The target is 5-formyltetrahydrofolate cyclo-ligase from Gammaproteobacteria: MTSLLDLRQSLRQQREKLNADEKATAAQSICQQIMSAVWFTDARHVAFYWATRGEIDCRPLMQMAISWGAHCYLPIVDDSADREMQFHVFHPKNTDELIPNRFGIPEPTRGTQRDISELDLVFVPLVAFDRTGNRLGMGQGYYDRALAGDAHPPLRVGLGHTFQEVPRLNPSLWDVPLQLVVTPTELIRTEYCPAPIHQP

The starting binder is a nanobody (VHH) of 117 residues: QVQLVESGGGLVQAGGSLRLSCAASGITVSSLSMAWYRQDPGKQRALVARINRYGLTIYDDSVKGRFTISRDNAKNTVHLQMNSLKPEDTAVYYCNAIDTKAGKDYWGQGTQVTVSS

Co-folded model of the target and the binder:
Amino acid sequence: MTSLLDLRQSLRQQREKLNADEKATAAQSICQQIMSAVWFTDARHVAFYWATRGEIDCRPLMQMAISWGAHCYLPIVDDSADREMQFHVFHPKNTDELIPNRFGIPEPTRGTQRDISELDLVFVPLVAFDRTGNRLGMGQGYYDRALAGDAHPPLRVGLGHTFQEVPRLNPSLWDVPLQLVVTPTELIRTEYCPAPIHQP
Amino acid sequence: QVQLVESGGGLVQAGGSLRLSCAASGITVSSLSMAWYRQDPGKQRALVARINRYGLTIYDDSVKGRFTISRDNAKNTVHLQMNSLKPEDTAVYYCNAIDTKAGKDYWGQGTQVTVSS
Repeated sequence: MTSLLDLRQSLRQQREKLNADEKATAAQSICQQIMSAVWFTDARHVAFYWATRGEIDCRPLMQMAISWGAHCYLPIVDDSADREMQFHVFHPKNTDELIPNRFGIPEPTRGTQRDISELDLVFVPLVAFDRTGNRLGMGQGYYDRALAGDAHPPLRVGLGHTFQEVPRLNPSLWDVPLQLVVTPTELIRTEYCPAPIHQP
Repeated sequence: QVQLVESGGGLVQAGGSLRLSCAASGITVSSLSMAWYRQDPGKQRALVARINRYGLTIYDDSVKGRFTISRDNAKNTVHLQMNSLKPEDTAVYYCNAIDTKAGKDYWGQGTQVTVSS
């Protein structure tokens, strides 16, 4: 019987064993599946993440979105008791403006902030996912907390490797499901994906 | 109330040209993703061309180099210039708008294009 902690640890270790070529190939395959999707090409305010520890590298998608004029954001976590997440605008050429947070993840230090309700699209990193849109993260709850607001939430797209699919996760009541999950081999539309945006 | 009205279809000889127009009301064509789809008898609608708010265009491979999607923001219209037409281009053509944030789309009633050999 695999506990949630054992599952998280096992899949993190498998993701961390990926070599540079495997990571680059996965990132390129993900980019190919997303680059023409209307929900990506039409988005104005898009949140990305800075990939670490074998996560899917979404920076090629960020560069593409910036090239047509989209505003791109990276998360900033705060030290408050609420453990809130904000999003700051980021330009790839301004990497000197990134400072690692207490988890070692680069964060932007200046620029326009946006609440998650103002974003059109959020790319979400994960450790595991199931085909109904449930995900397992690093256990800190920042994304679930940010995405659970009463505002108009953005489109939620998880990026993962094919091996991160599990048959079933059991979500908490307040966990926020993904509308799409994209792997190097498949674009998965969950039941939460609005019908018009599943088109090519 | 959103309304899309296509015009410019008709009968043309192979090798000829047509220009389709889509007049929009209730939305602004420069702020949404606008597209032309085609429907063959007994088949599902298929994307022909799309233009987004940034002017990025996407074409089906079968029409690249022959068709051009454009918009006229002042008239709130979208066009499909169809050159070097082939009998295989015969279909009903539909104007489409997608509001991805709202999760909604809009369709016109279609215009027939017929290309004789």

The site centres on the target's stretch from Ser36 to Arg44, which is partly helical. The binder's CDR2 loop lies along this stretch and reaches a neighbouring patch at target Trp68, Gly69 and Ala70. CDR3 meets target Val38 and Trp39, and extends to Leu119 and Pro196. Numbering is sequential along each chain and follows no antibody scheme.

All structures and outcomes here are computed from a structural model, so they are plausible predictions that no measurement has checked. Each mutant is made from, and compared with, the working design: the best binder so far, initially the starting one.

## Mutant 1

Arg50→Thr and Asn52→Ala, both in CDR2, sharply decrease predicted affinity. In the working design, binder Arg50 rests against target Val38, and binder Asn52 hydrogen-bonds to the backbone of target Thr41. The mutant has no reliable bound pose. Threonine probably lacks the reach, and alanine has no polar side chain, but the two effects cannot be separated.

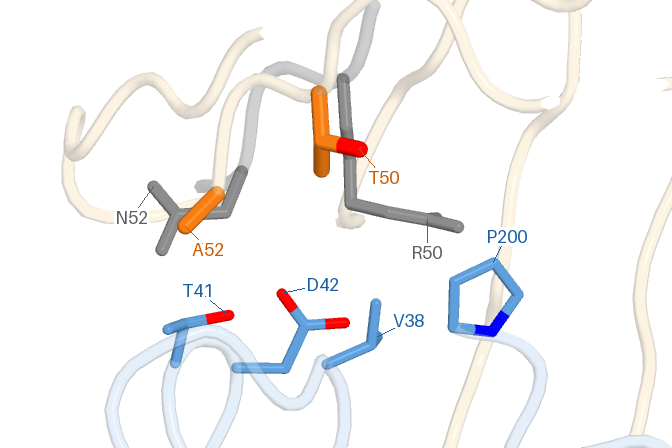
Arg50→Thr and Asn52→Ala, with old side chains in gray, new ones in orange, and target Val38, Thr41 and Asp42 in blue. Here and below, any dashes link polar atoms that lie close in one sampled model; the description keeps to bonds found in a majority of the models.

## Mutant 2

With Tyr54→Phe in CDR2 and Ile98→Thr in CDR3, predicted affinity decreases greatly. Binder Tyr54 lies against target Trp68, Gly69 and Ala70 and hydrogen-bonds to the Ala43 backbone, while binder Ile98 contacts target Val38. The mutant cannot be placed with confidence. Losing the hydroxyl, putting a polar group beside valine, or both may be responsible.

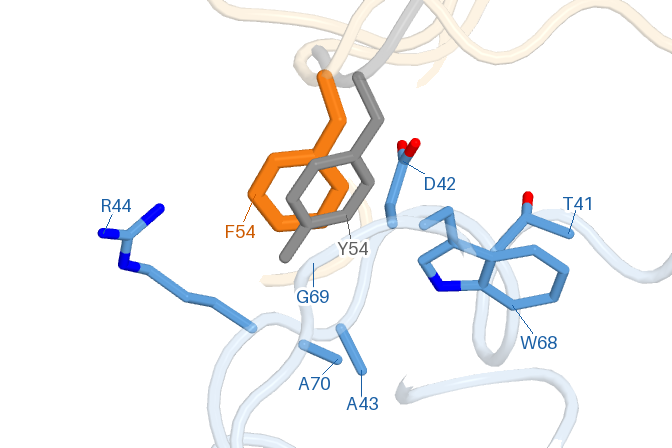
Tyr54→Phe beside target Ala43, Trp68, Gly69 and Ala70.

## Mutant 3

Lys101→Arg, a single edit in CDR3, increases predicted affinity. The lysine hydrogen-bonds to the backbone of target Leu119. Arginine keeps that bond and adds others to the backbone of target Ser117, His152 and Pro153. It also lies against target Asp120 and His152, forming a salt bridge with the aspartate.

Both side chains are positive, so the gain probably comes from geometry: arginine's flat guanidinium group donates hydrogen bonds in several directions, which suits a cluster of backbone carbonyls. Arg101 is carried forward in the working design.

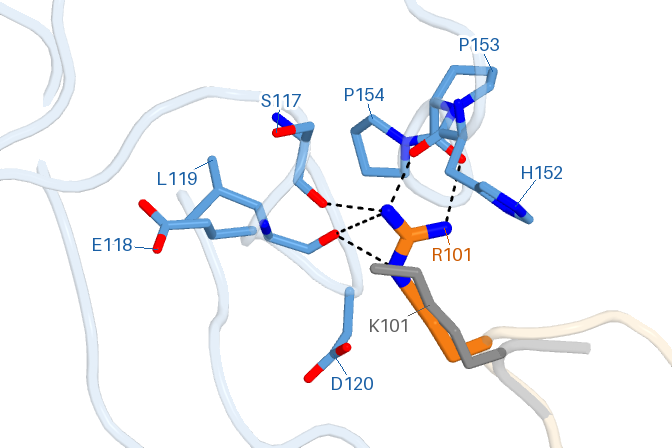
Lys101→Arg among target Ser117, Leu119, Asp120, His152 and Pro153.

## Mutant 4

Asn52→Lys and Arg53→Thr in CDR2 bring a large decrease in predicted affinity. Binder Asn52 and Arg53 hydrogen-bond to the backbone of target Thr41 and Asp42, respectively. In the working design, the arginine also forms a salt bridge with that aspartate and leans on target Arg44, despite their like charges. No dependable pose emerges, perhaps because adjacent polar anchors are replaced together.

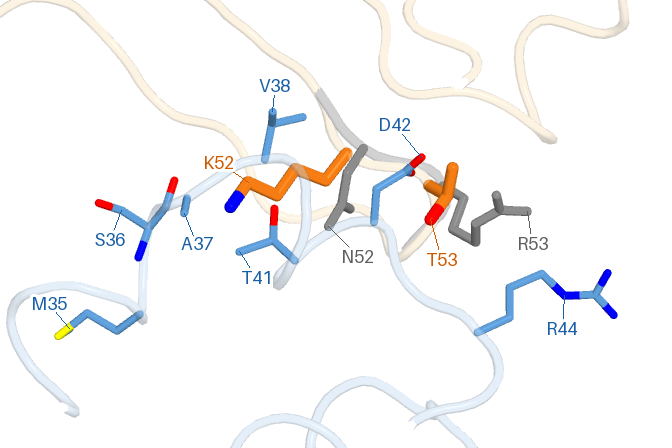
Asn52→Lys and Arg53→Thr, laid onto the working design's pose near target Thr41, Asp42 and Arg44.

## Mutant 5

Ile98→Phe and Asp105→Phe put two aromatic rings into CDR3, and predicted affinity decreases steeply. Binder Ile98 now only grazes target Val38, Asp42 and Pro196, while binder Asp105 sits against that proline. The mutant's placement is uncertain. Rings can pack well against valine and proline, but one or both may be too bulky here.

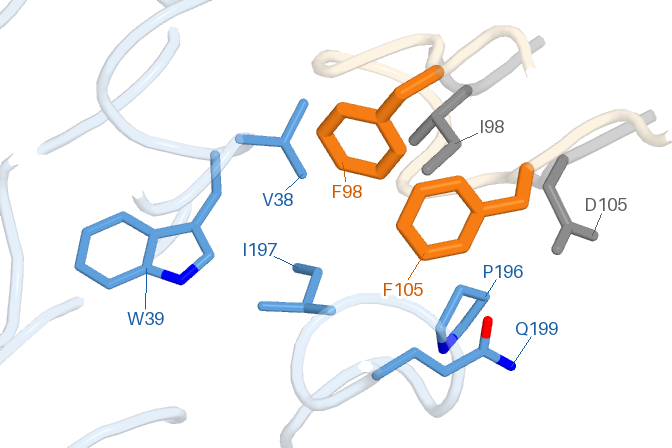
Ile98→Phe and Asp105→Phe near target Val38, Trp39 and Pro196.

## Mutant 6

Ala102→Val in CDR3 decreases predicted affinity. Neither side chain makes a lasting contact with the target, and binder Thr100 even gains packing against target Asp42, so the contacts do not explain the result. A β-branched residue might alter the loop's preferred shape next to binder Arg101.

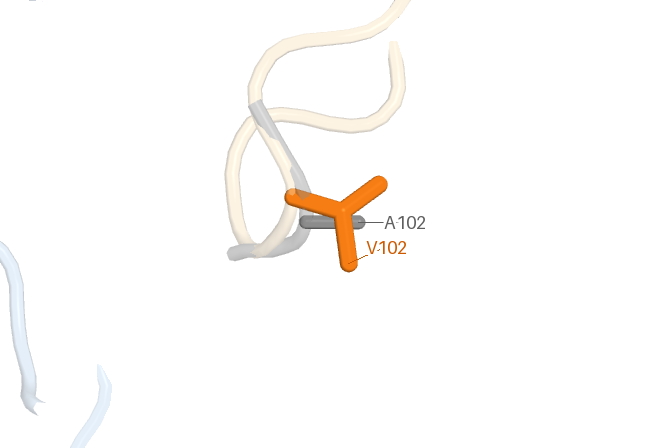
Ala102→Val, with no target residue near enough to be drawn.

## Mutant 7

Leu32→Tyr in CDR1 and Ile58→Asn in CDR2 leave predicted affinity essentially unchanged. Binder position 32 only brushes target Asp42 with either side chain. Binder position 58 loses its contact with target Ser36, while binder Thr100 gains one with target Asp42. Both edited positions seem tolerant, although opposing effects could cancel. Neither edit is kept.

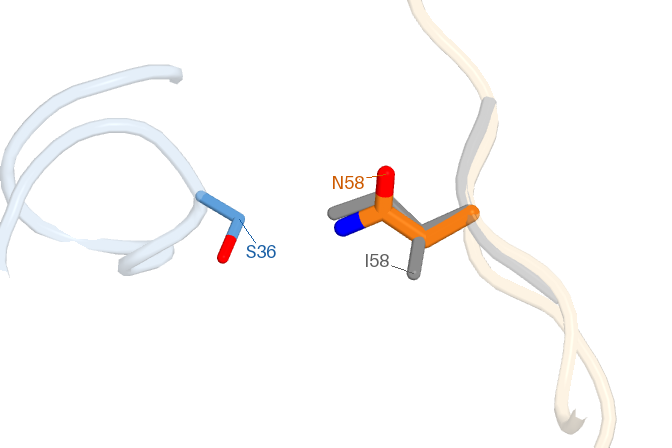
Ile58→Asn beside target Ser36.

## Mutant 8

When Tyr54→Leu in CDR2 is paired with Ile98→Val in CDR3, predicted affinity decreases sharply. Leucine offers neither a flat ring for the target's Trp68 patch nor a hydroxyl for hydrogen bonding. Valine shortens a side chain that is already only lightly in contact. No convincing pose remains, and the tyrosine edit seems the likelier cause, though it is not isolated.

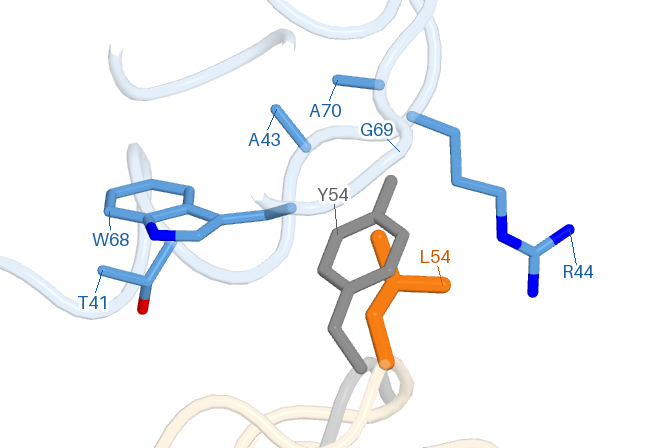
Tyr54→Leu near target Ala43, Trp68, Gly69 and Ala70.

## Mutant 9

After Asp105→Thr in CDR3, predicted affinity decreases. The aspartate sits against target Pro196, which threonine hardly reaches. Binder Arg101 gains hydrogen bonding to target His152, but this evidently does not compensate. The cost may lie in the looser packing or the missing charge.

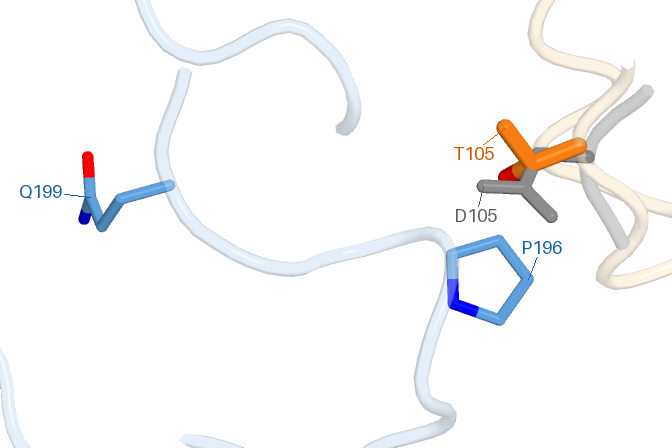
Asp105→Thr beside target Pro196 and Gln199.

## Mutant 10

Gly103→His and Lys104→Gly in CDR3 together decrease predicted affinity. Histidine packs against target Pro194 and Pro196, which the original glycine only skims, while binder position 104 loses its faint contact with Pro196. The added packing is not enough, possibly because moving a glycine changes where the loop can bend.

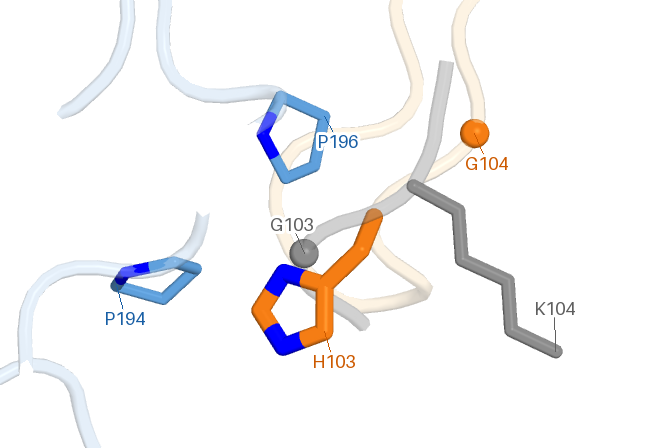
Gly103→His and Lys104→Gly near target Pro194 and Pro196.

## Mutant 11

Ser33→Lys in CDR1 comes with Leu56→Met in CDR2, and the decrease in predicted affinity is large. Binder Ser33 lightly touches target Val38 and Asp42, and binder Leu56 rests on target Trp68. The mutant finds no trustworthy pose. Lysine could in principle pair with the aspartate, but may be too long for the space, and methionine may fit the tryptophan less well.

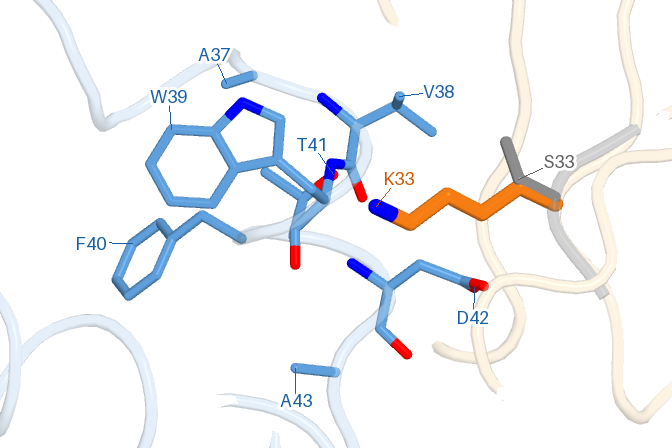
Ser33→Lys, laid onto the working design's pose near target Val38, Thr41 and Asp42.

## Mutant 12

Arg53→Asp in CDR2 and Arg101→Trp in CDR3 greatly decrease predicted affinity. The edits remove the arginines that form salt bridges with target Asp42 and Asp120, and the bound pose becomes uncertain. The new aspartate might suit target Arg44 but would probably repel Asp42, and tryptophan cannot reproduce arginine's fan of hydrogen bonds.

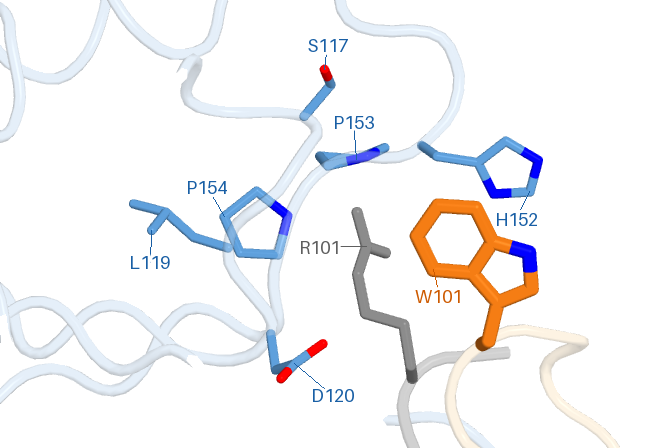
Arg101→Trp, laid onto the working design's pose among target Ser117, Leu119, Asp120 and His152.

## Mutant 13

With Arg50→Lys alone in CDR2, predicted affinity decreases sharply. Arginine packs against target Val38, whereas the lysine mutant cannot be reliably placed. Positive charge is thus insufficient, and arginine's length or flat end probably matters. Losing this arginine might also be enough to account for mutant 1.

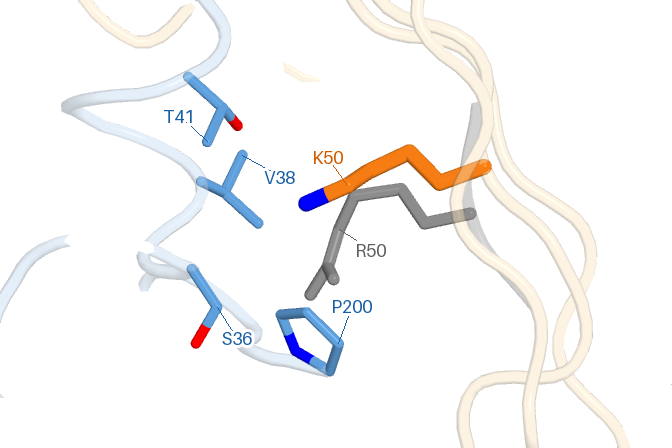
Arg50→Lys near target Ser36, Val38 and Thr41.

## Mutant 14

Asp105→Pro in CDR3 produces a steep decrease in predicted affinity. The aspartate contacts target Pro196, but the mutant has no well-defined pose. Proline restricts the backbone and removes its amide hydrogen, so it may distort CDR3 more than threonine does at this position.

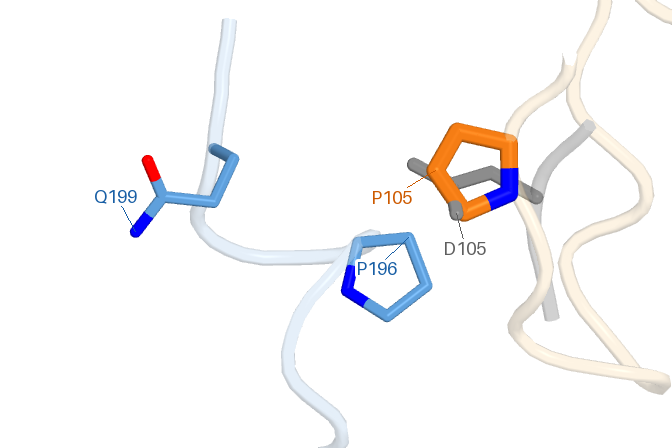
Asp105→Pro beside target Pro196 and Gln199.

## Mutant 15

Asn52→Phe and Tyr54→Gln in CDR2 decrease predicted affinity by a wide margin. Phenylalanine trades the hydrogen bond to target Thr41 for packing against Ser36, Val38 and Thr41. Glutamine still touches target Trp68 but loses Gly69, Ala70 and the bond to Ala43.

Elsewhere, binder Leu56 comes away from target Trp68, binder Ser33 meets target Val38, and binder Arg53 gains a backbone hydrogen bond to target Asp42. The new contacts apparently cannot replace the old arrangement.

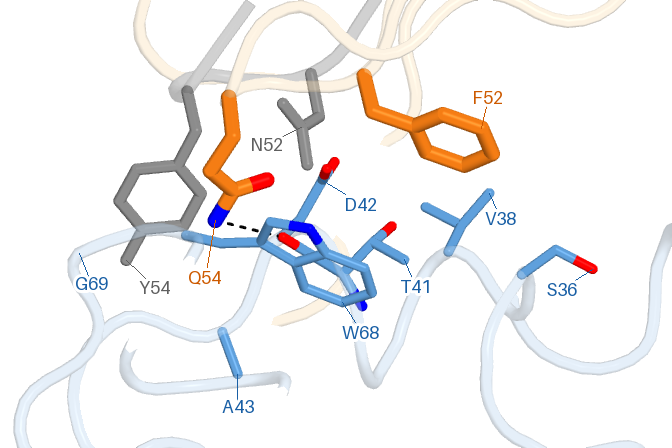
Asn52→Phe and Tyr54→Gln near target Ser36, Val38, Thr41 and Trp68.

## Mutant 16

With Asp105→Met in CDR3, predicted affinity decreases. Methionine keeps the packing against target Pro196 and adds Gln199, so lost contact is not the explanation. Since threonine and proline also do worse, aspartate's charge or its influence on loop shape may be what counts.

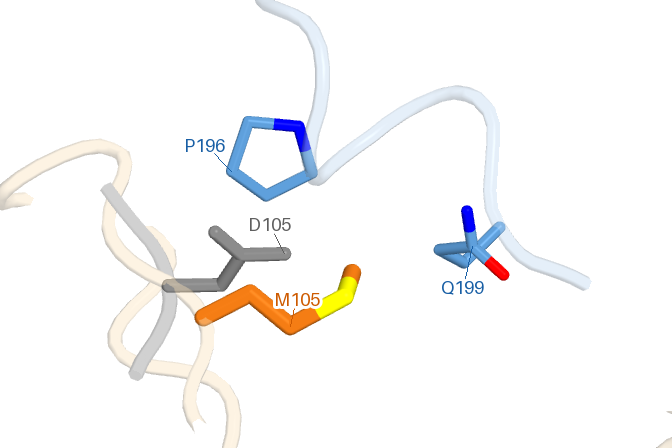
Asp105→Met beside target Pro196 and Gln199.

## Mutant 17

Lys104→Leu and Tyr106→Thr in CDR3 increase predicted affinity. Binder Lys104 only grazes target Pro196, and neither the old tyrosine nor either new residue holds a steady contact with the target.

The other changes appear at a distance. Binder Ser33 gains a hydrogen bond to target Asp42, and binder Asn52 settles against target Thr41. Less favourably, binder Asp99 approaches the like-charged target Asp42, and binder Tyr54 loses its bond to target Ala43. An indirect shift in how the loops sit is plausible, but neither edit can be credited alone. Both are carried forward.

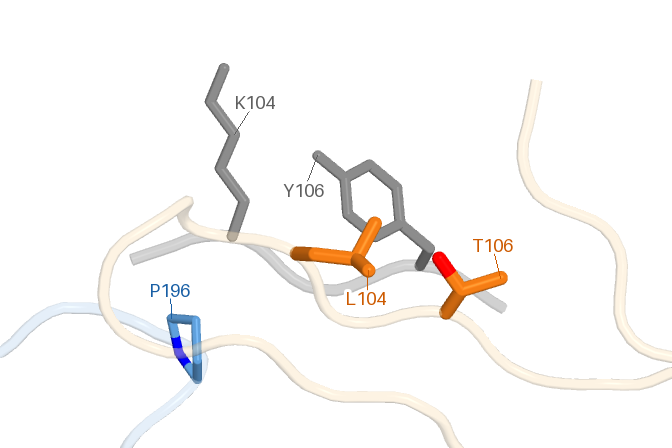
Lys104→Leu and Tyr106→Thr, shown with target Pro196.

## What the target wants

The best design overall carries Lys101→Arg, Lys104→Leu and Tyr106→Thr. Its interface is confidently modelled, and its predicted affinity is far higher than that of the starting binder.

Its sequence is: QVQLVESGGGLVQAGGSLRLSCAASGITVSSLSMAWYRQDPGKQRALVARINRYGLTIYDDSVKGRFTISRDNAKNTVHLQMNSLKPEDTAVYYCNAIDTRAGLDTWGQGTQVTVSS

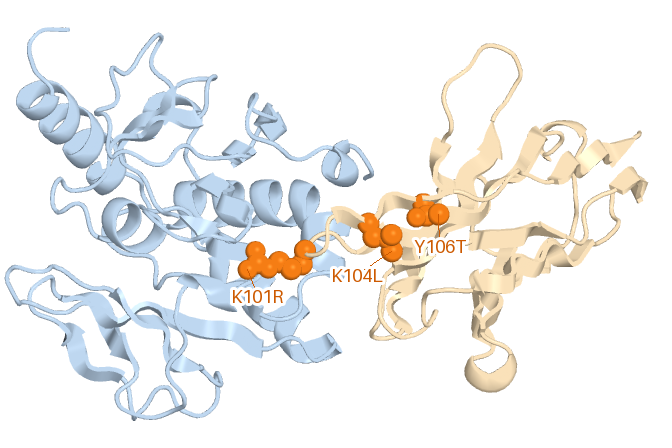
The whole final complex, with the target in pale blue, the binder in pale orange, and side chains that differ from the start as orange spheres.

The predictions most clearly favor arginine at binder positions 50 and 101, where lysine does worse. The first covers target Val38, and the second pairs with target Asp120 while bonding to the surrounding backbone. They also prefer aspartate at binder position 105 and alanine over valine at 102.

Paired edits give less direct support for the rest. Along target Thr41 and Asp42, the predictions favor the binder's compact polar Ser33 and Asn52, with a positive Arg53. At target Trp68 they favor the binder's aromatic Tyr54 and aliphatic Leu56, and beside target Val38 its Ile98. Binder Thr100 also contacts target Val38 and Asp42, though it is never varied. Binder Leu104 and Thr106 help as a pair without steady contact, while positions 32 and 58 appear more forgiving.

The predictions argue against trading the CDR2 hydrogen bonds for bulk, adding large side chains at binder positions 33 or 98, and placing proline at 105. Extra packing alone is a poor guide on this target, since several mutants gain contacts while their predicted affinity decreases.